# Designing a minibinder against a RelE/ParE family toxin

Target, a type II toxin-antitoxin system RelE/ParE family toxin from Stenotrophomonas: MIHDFAYGVGVKIYQVRITASAQGQLDAWEFEHSQKFDWSAADAYIDDFVEDARTLSDNPLRGTLVTVGGNVFRQITGLRTLCRISYDVDEDCAYVDVLDFRRASK

Starting binder, an 87-residue minibinder: MEEEYRKQGEKVMDSLKRRVQRRKSFGVDINFDPLLENMEERIEDLIERYKDAEVFKEELHKLGLAYQVALIKIARGEDVDLEELLQ

The predicted pose of the binder on its target:
Amino acid sequence: MIHDFAYGVGVKIYQVRITASAQGQLDAWEFEHSQKFDWSAADAYIDDFVEDARTLSDNPLRGTLVTVGGNVFRQITGLRTLCRISYDVDEDCAYVDVLDFRRASK
Amino acid sequence: MEEEYRKQGEKVMDSLKRRVQRRKSFGVDINFDPLLENMEERIEDLIERYKDAEVFKEELHKLGLAYQVALIKIARGEDVDLEELLQ
Repeated sequence: MIHDFAYGVGVKIYQVRITASAQGQLDAWEFEHSQKFDWSAADAYIDDFVEDARTLSDNPLRGTLVTVGGNVFRQITGLRTLCRISYDVDEDCAYVDVLDFRRASK
Repeated sequence: MEEEYRKQGEKVMDSLKRRVQRRKSFGVDINFDPLLENMEERIEDLIERYKDAEVFKEELHKLGLAYQVALIKIARGEDVDLEELLQ
């Protein structure tokens, strides 16, 4: 039986969750872009943030540890949006909680 | 024409369906089917009611925005008054 190969090939994949606060950011930006009479553009815009967040399912410990006011979290820069994504990792349960999206400054 | 209006309605409808699926992929366990079915019915009403292309486009857009607000509220567990949103 080839159980040994399946055992040795497993990659730890995290479930990416988005907090109510971070979802609220996406909702506001989605609505803002939809008002411009361009539903496809709004969808594409938000999709890029979602895809950047989904990359955290793989190797989320790569993010830089940041301490603000005694709180420790991780950050990456999303490759699609260039936004700064702040998140927590629960290694035991294999969750990533996205806390904040900060859009790039102009 | 009526066929062109249906294509426009389908695009808005597909967008809202994508937004439902996005929320489900992040763990929102809510049945949005009643909302989406109601939206389809109202789009058909718009197609029958408006013959001017610019008026139809504007009314379809307003309807889409109202249903997006409804989607967001339902996802948060809030009550929705669709008639108020459609004003």

The site on the target is mostly helical. Acidic residues Asp27, Glu30, Asp43 and Asp47 lie among greasy or aromatic ones, chiefly Phe31, Trp39, Ile46 and Val50. Strand residues Val16, Arg17 and Ile18 form one edge, near Arg54.

The starting binder meets this surface with helices 1 and 3. On helix 1, Arg18, Arg19, Arg22 and Arg23 form salt bridges with the target's acids, Val12, Ser15 and Leu16 rest against Trp39, and Phe26 reaches Ile18 and Val50. On helix 3, His61, Leu65 and Gln68 cover the region from Glu30 to Trp39, while Ile72 and Arg76 sit by Asp27.

The structures and the effects on binding are all computed: sensible estimates from a structure prediction model, presumably, but not laboratory results. Each trial alters the template, meaning the best design so far, and a variant replaces the template only if it is predicted to bind better.

## Trial 1: H61Y

Binder His61, on helix 3, hydrogen-bonds to the backbone of target Ser34 and lies against Gln35, Phe37 and Trp39. The substitution puts a larger aromatic ring there.

Predicted affinity decreases greatly, and the template stays as it is. The model settles on no reliable arrangement, so Tyr61 has no contacts to interpret. One possible reason is size: tyrosine may be too bulky for this spot.

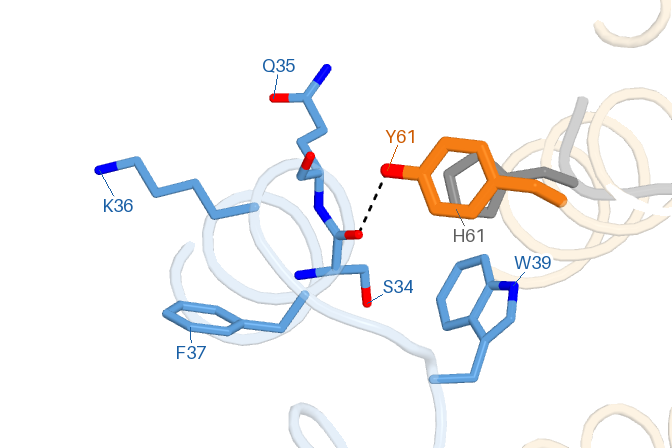
Close-up of H61Y, with the old side chain in gray, the new one in orange and target residues, including Ser34, Phe37 and Trp39, in blue. The close-ups each come from a single predicted structure, whose polar contacts are dashed; some don't hold up in repeat predictions, and the text doesn't count them.

## Trial 2: F26Y and Q68K

Binder Phe26, on helix 1, packs against target Ile18, Val50 and Arg54. Binder Gln68, on helix 3, hydrogen-bonds to Glu30 and Ser34 and also lies against Phe31. One substitution adds a hydroxyl, the other a positive charge.

The pair is predicted to destabilize the complex strongly, so the template is unchanged. Again the pose is too uncertain to read. A hydroxyl may sit poorly beside Ile18 and Val50, but the trial cannot separate the two changes.

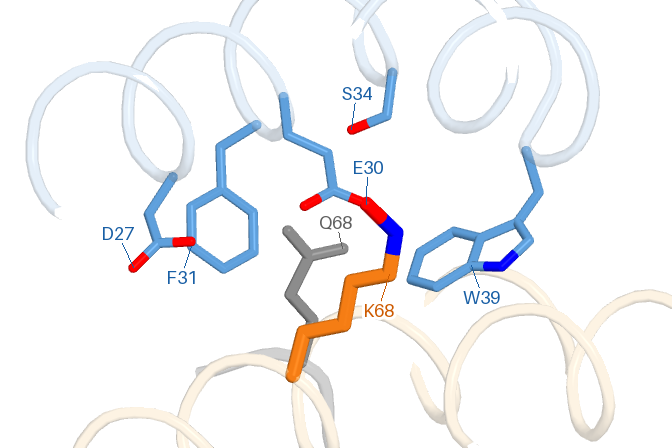
Close-up of Q68K, with target residues Asp27, Glu30, Phe31, Ser34 and Trp39.

## Trial 3: R19L and Q68E

Binder Arg19 forms salt bridges with target Glu30 and Asp43, hydrogen-bonds to Ser34 and packs on Trp39. Gln68 still has its hydrogen bonds to Glu30 and Ser34. Here position 19 becomes greasy and position 68 acidic.

A large drop in predicted affinity follows, and the template is kept. No trustworthy pose emerges. Glutamate at 68 would bring a negative charge close to target Glu30, a plausible cost, though R19L may matter as much.

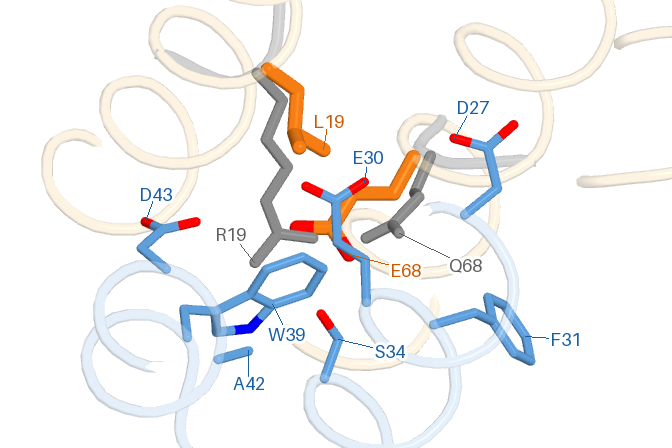
Close-up of R19L and Q68E, laid onto the earlier design's pose, with target residues including Glu30, Trp39 and Asp43.

## Trial 4: R23Y and R76Q

Binder Arg23 forms salt bridges with target Asp27 and Glu30, and Arg76, on helix 3, forms one with Asp27. Both substitutions replace a positive charge with a neutral side chain.

Predicted affinity decreases, clearly but less drastically than a collapse of the pose would suggest; the template stands. Tyr23 packs on target Gln23 and hydrogen-bonds to Asp27, while Gln76 finds no lasting partner. Binder His61 also loses its packing on Gln35 and Phe37. Losing positive charge beside these acids is the likely reason, with the share of each change unknown.

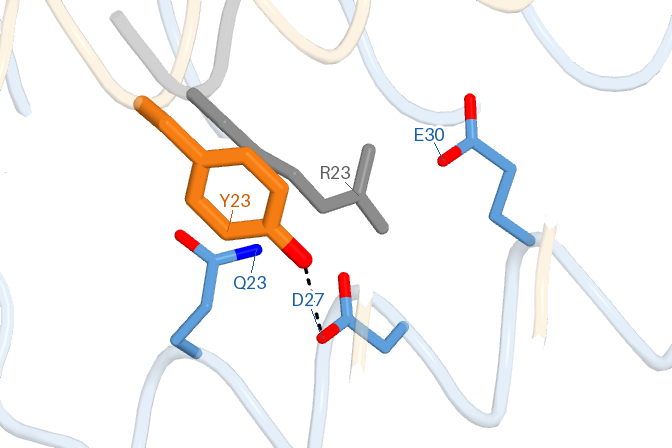
Close-up of R23Y, with target residues Gln23, Asp27 and Glu30.

## Trial 5: L65D and Q68I

Binder Leu65, on helix 3, packs against target Phe31, Ser34, Gln35 and Trp39, next to Gln68 with its hydrogen bonds to Glu30 and Ser34. The substitutions put an acid at 65 and a greasy, branched side chain at 68.

The model predicts a much weaker complex, and the template does not change. It offers no dependable contacts for either new residue. A charged aspartate probably suits the aromatic surroundings of position 65 badly, but Q68I could contribute too.

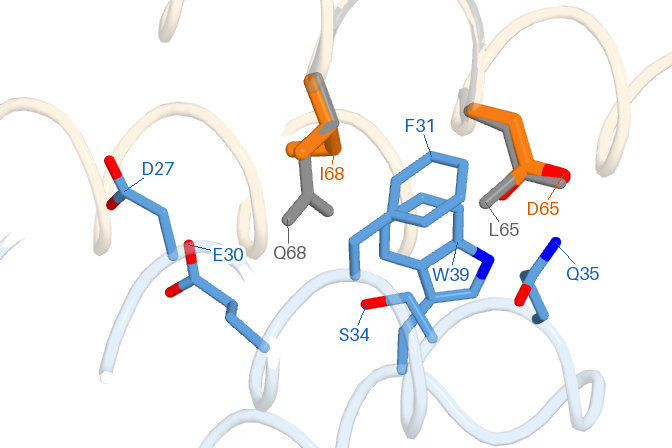
Close-up of L65D and Q68I, laid onto the earlier design's pose, with target residues including Phe31, Gln35 and Trp39.

## Trial 6: Q68F

Position 68 changes alone. Binder Gln68 hydrogen-bonds to target Glu30 and Ser34 and packs on Glu30 and Phe31; phenylalanine cannot make those side-chain hydrogen bonds.

Predicted affinity increases greatly, and the variant becomes the new template. Phe68 still packs on Glu30 and Phe31, although His61 loses its packing on Gln35 and Phe37. The likely gain is a large aromatic surface set against Phe31, worth more here than the lost hydrogen bonds.

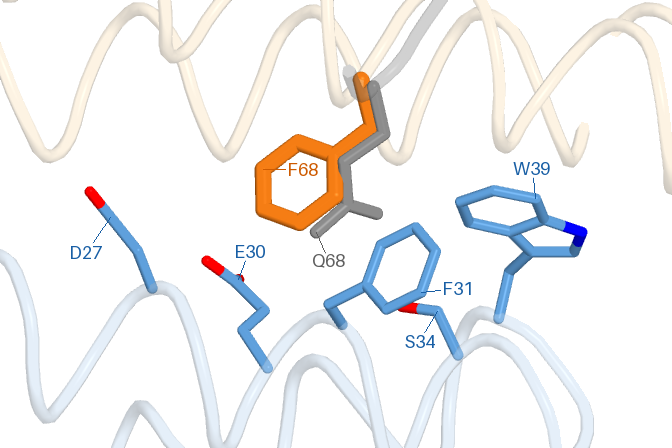
Close-up of Q68F, with target residues Asp27, Glu30, Phe31, Ser34 and Trp39.

## Trial 7: L16H and R19N

Binder Leu16 packs on target Trp39. Arg19 keeps its salt bridges to Glu30 and Asp43 and its hydrogen bond to Ser34. Both substitutions bring in polar side chains, and the one at 19 also removes a charge.

This pair is predicted to destabilize the complex severely, leaving the template in place. The pose cannot be trusted, so the contacts explain little. Swapping greasy leucine for polar histidine beside Trp39 is one plausible cause, not isolated from R19N.

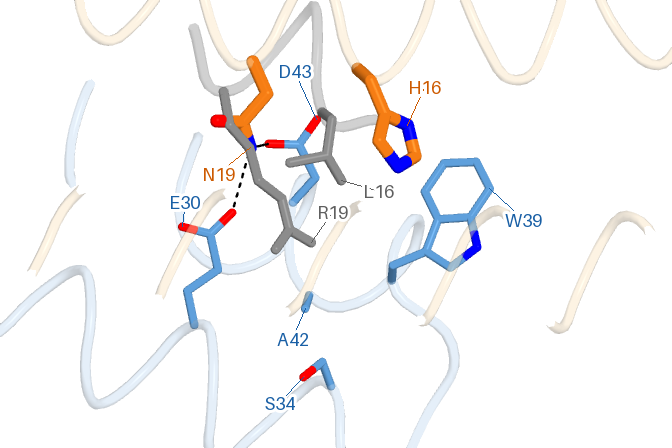
Close-up of R19N and L16H, with target residues including Glu30, Trp39 and Asp43.

## Trial 8: R18N and R19Y

Binder Arg18 packs on target Asp43 and forms a salt bridge with Asp47; Arg19 has the contacts described in trial 7. Two neighboring positive charges are replaced, one by a small polar side chain and one by a ring with a hydroxyl.

The pair is predicted to stabilize the complex, and it is carried forward. Asn18 hydrogen-bonds to Asp43 and Asp47, and Tyr19 packs on and hydrogen-bonds to Asp27. Binder Arg22 gains a salt bridge with Asp43, while Arg23 loses its own with Glu30 but packs on target Gln23. Perhaps the remaining arginines supply enough positive charge, letting polar neighbors work beside them.

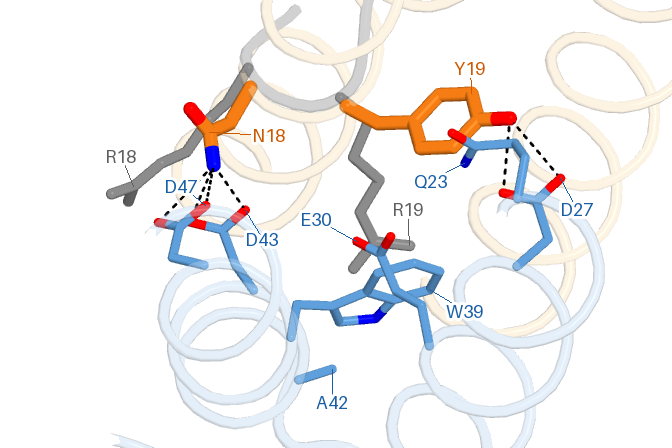
Close-up of R19Y and R18N, with target residues including Asp27, Trp39, Asp43 and Asp47.

## Trial 9: Y19F and R76N

Binder Tyr19 packs on and hydrogen-bonds to target Asp27, which Arg76 also holds by a salt bridge. One substitution removes only a hydroxyl; the other removes a charge.

Predicted affinity falls steeply, and the template remains. Phe19 makes only slight contact with Asp27 and Glu30, and Asn76 has no stable contact. Asp27 has probably lost polar partners it needs, though which loss matters more is unresolved.

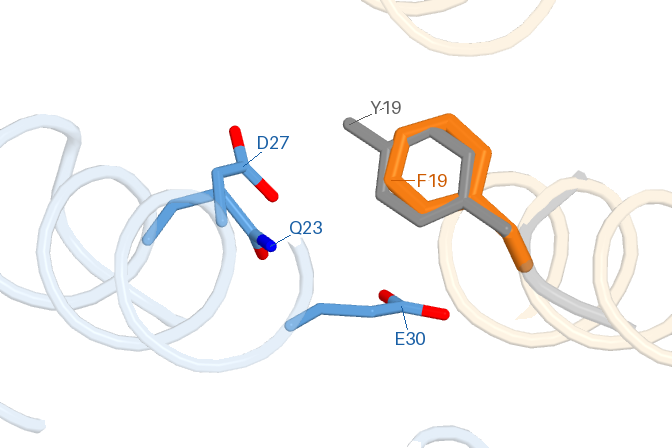
Close-up of Y19F, with target residues Gln23, Asp27 and Glu30.

## Trial 10: L16H and R22P

In the template, binder Leu16 touches target Trp39 only lightly. Arg22 forms salt bridges with Glu30, Asp43 and Asp47 and packs on Ile46. L16H returns, now alongside a proline in the middle of helix 1.

The complex is predicted to be far less stable, so neither change is kept. The binder takes up a different pose, in which His16 grazes Arg54 and Pro22 has no steady partner. Proline tends to disrupt helices and carries no charge, a likely reason, but L16H is confounded with it.

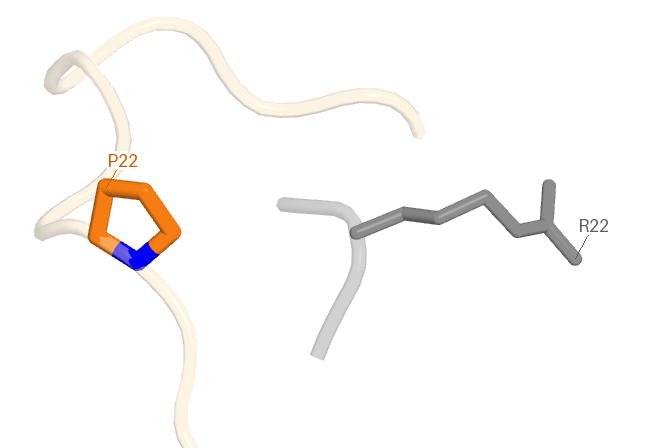
Close-up of R22P, with the old binder laid onto the new pose and no target residue near enough to be drawn.

## Trial 11: R22K and R23N

Binder Arg22 again has its salt bridges to target Glu30, Asp43 and Asp47; Arg23 packs on Gln23 and forms a salt bridge with Asp27. Lysine keeps the charge at 22, whereas asparagine removes it at 23.

A large decrease in predicted affinity results, and the template holds. The pose shifts: Lys22 keeps only the salt bridge with Asp43, and Asn23 has no stable contact. Weaker charge pairing with the acids is the probable cause, shared in unknown proportion.

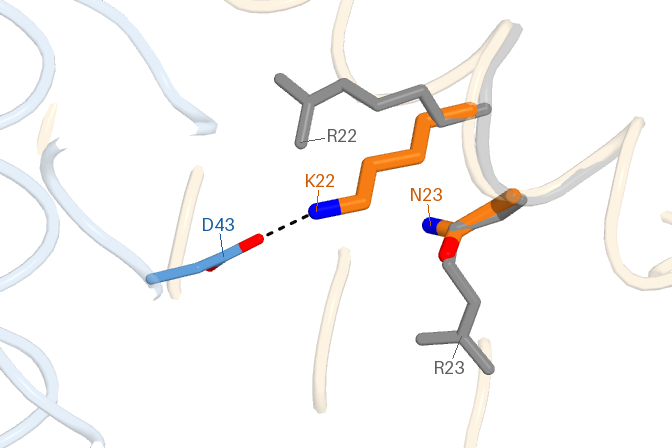
Close-up of R22K and R23N, with the old binder laid onto the new pose and target residue Asp43.

## Trial 12: S15A and R23S

Binder Ser15 packs on target Trp39, and Arg23 has its salt bridge with Asp27. Alanine removes a hydroxyl at 15; serine removes both length and charge at 23.

Predicted affinity drops sharply, and the template is retained. There is no reliable pose to examine. Losing the charge opposite Asp27 looks the more likely problem, but the pair leaves this unproven.

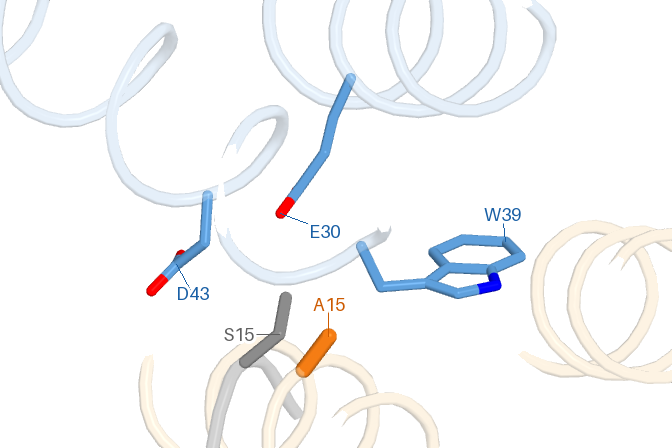
Close-up of S15A, with target residues Glu30, Trp39 and Asp43.

## Trial 13: F68H

Binder Phe68 now packs on target Glu30, Phe31 and Trp39. A single substitution exchanges it for a smaller, more polar aromatic ring.

It is predicted to destabilize the complex greatly, so Phe68 stays in the template. His68 still packs on Glu30 and Phe31 but no longer on Trp39. Greater polarity probably suits these aromatic neighbors less well.

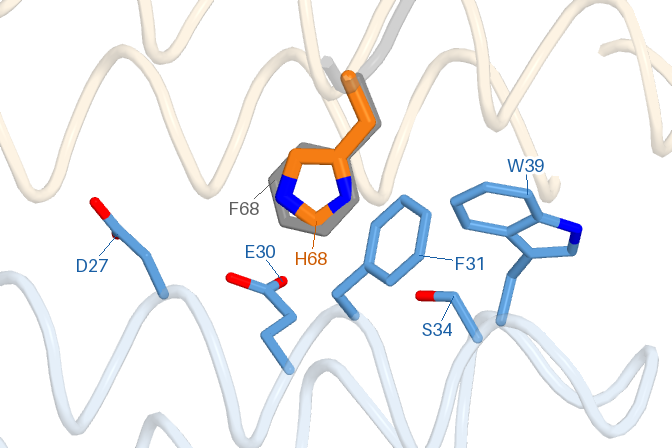
Close-up of F68H, with target residues Asp27, Glu30, Phe31, Ser34 and Trp39.

## Trial 14: S15A and H61N

Binder Ser15 packs on target Trp39. His61 hydrogen-bonds to the backbone of Ser34 and Gln35 and to Trp39, and packs on Gln35, Phe37 and Trp39. S15A reappears, this time with a smaller polar side chain at 61.

Predicted affinity increases, and both changes enter the template. Ala15 packs on Trp39 and Asp43, and Asn61 hydrogen-bonds to Gln35 and Trp39. Elsewhere contacts are lost, including Arg76's salt bridge with Asp27, so the contacts do not really explain the gain.

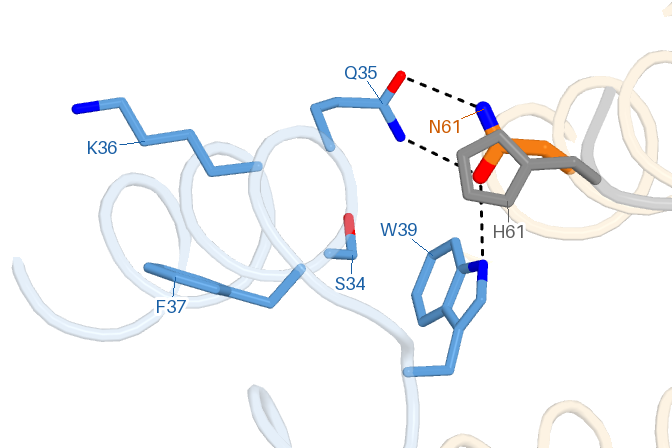
Close-up of H61N, with target residues including Ser34, Gln35, Phe37 and Trp39.

## Trial 15: R23Y

R23Y is now tested on its own. Binder Arg23 packs on target Gln23 and forms a salt bridge with Asp27.

The complex is predicted to be much weaker, and the template keeps its arginine. No confident arrangement appears for Tyr23. With no second substitution to share the blame, the loss of positive charge near Asp27 is a reasonable explanation.

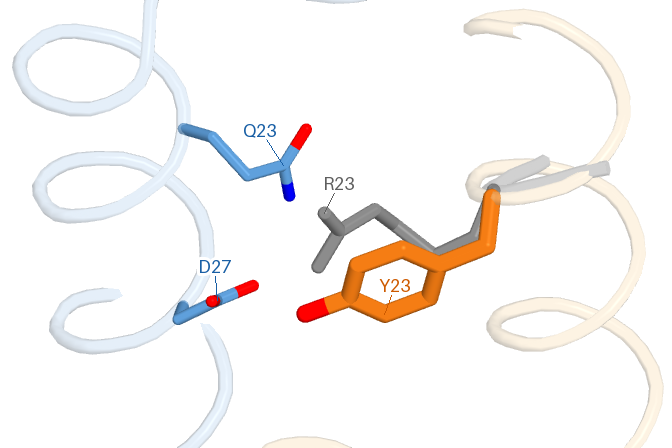
Close-up of R23Y, laid onto the earlier design's pose, with target residues Gln23 and Asp27.

## Trial 16: G64A and L65I

Binder Gly64 makes only marginal contact with target Trp39, while Leu65 packs on Phe31, Gln35 and Trp39. The first substitution adds a methyl group; the second keeps a greasy side chain but changes its branching.

The pair is predicted to stabilize the complex and becomes part of the template. Ala64 packs on Trp39, and Ile65 keeps Phe31 and Gln35 but gives up Trp39. Alanine's extra greasy surface may help, though the two effects are not separated.

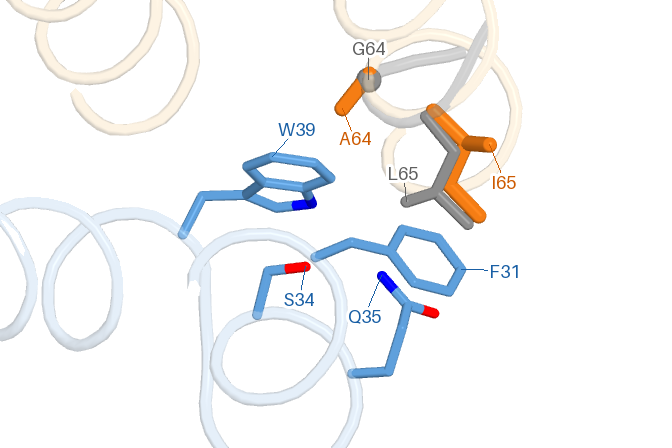
Close-up of L65I and G64A, with target residues Phe31, Ser34, Gln35 and Trp39.

## Trial 17: R22H and F26Y

Binder Arg22 forms salt bridges with target Glu30, Asp43 and Asp47 and packs on Ile46 and Val50. Phe26 packs on Val16, Ile18, Val50 and Arg54. Histidine is shorter and less reliably charged; tyrosine adds a hydroxyl.

Predicted affinity decreases greatly, and the template is untouched. The model gives no pose worth interpreting. Weaker charge opposite the acids is a likely contributor, but F26Y cannot be excluded.

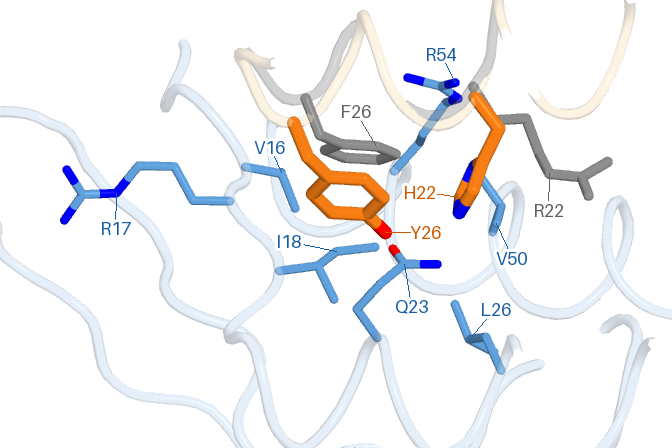
Close-up of R22H and F26Y, laid onto the earlier design's pose, with target residues including Val16, Ile18, Val50 and Arg54.

## Trial 18: V12M and R23Y

Binder Val12 packs on target Trp39, and Arg23 keeps its salt bridge with Asp27. Methionine is longer and more flexible than valine; R23Y is the same change as in trial 15.

The pair is predicted to be strongly destabilizing, and the template survives. The pose is once more unreliable. Since R23Y alone has the same large effect, it could account for the result, leaving V12M unjudged.

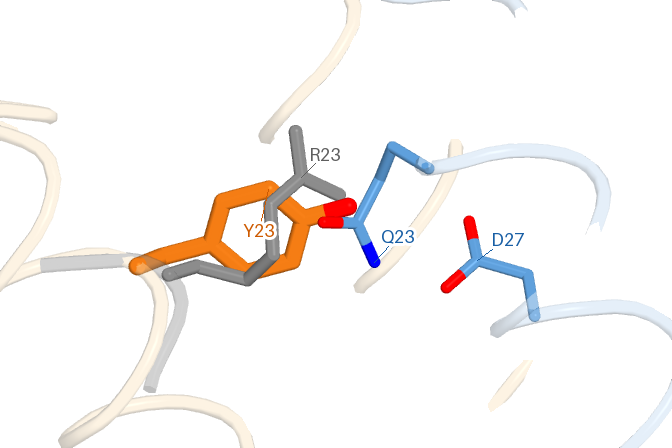
Close-up of R23Y, laid onto the earlier design's pose, with target residues Gln23 and Asp27.

## The best design

The overall best is the design from trial 16, which carries S15A, R18N, R19Y, H61N, G64A, L65I and Q68F. Its predicted affinity is far higher than the starting binder's, and its modelled interface is confident.

Best design: MEEEYRKQGEKVMDALKNYVQRRKSFGVDINFDPLLENMEERIEDLIERYKDAEVFKEELNKLAIAYFVALIKIARGEDVDLEELLQ

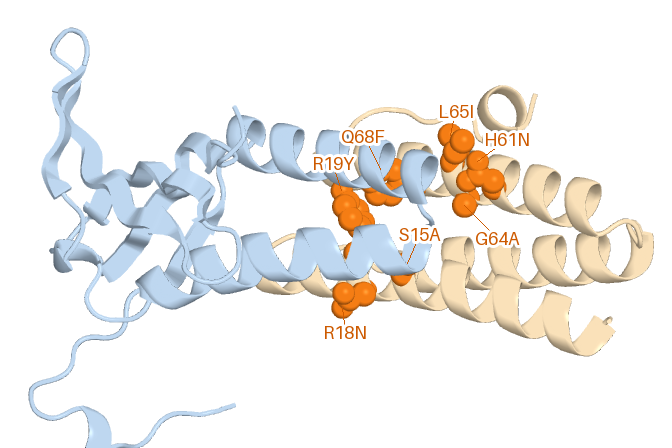
The whole complex, with the target in pale blue, the binder in pale orange and the side chains that differ from the start as orange spheres.

## What this target wants from a binder

The clearest lesson is at binder position 68, beside target Glu30, Phe31 and Trp39. The predictions favor phenylalanine: installing it alone brings a large gain, and replacing it alone with histidine a large loss. Lysine, glutamate and isoleucine also fare badly, but only in pairs.

Position 23 should stay arginine, facing Asp27. Tyrosine alone is predicted to be very costly, and asparagine and serine appear only in losing pairs. Arginine also looks best at 22, among Glu30, Asp43 and Asp47, where lysine, histidine and proline all lose in combination with other changes.

Not every position near the acids needs a charge. Asn18 and Tyr19 are favored together, and the losing pair containing Y19F hints that the tyrosine hydroxyl matters. Arg76 is less certain: replacing it occurs only in losing pairs, yet its salt bridge disappears in an improved design.

Around Trp39, the predictions favor small or greasy side chains: alanine at 15 and 64, leucine at 16 and isoleucine at 65. Histidine at 16 and aspartate at 65 are best avoided, though neither was tested alone. Position 61 favors compact, polar asparagine, in a pair, over bulky tyrosine, which fails alone. Phenylalanine should probably stay at 26, against Ile18 and Val50, since tyrosine loses there in both of its pairs.

Overall, the predictions favor a greasy, aromatic helix 3 face against Phe31 and Trp39, with well-placed arginines on helix 1 for the acids. They warn against removing those arginines or putting acidic side chains on helix 3 near Glu30 and Phe31.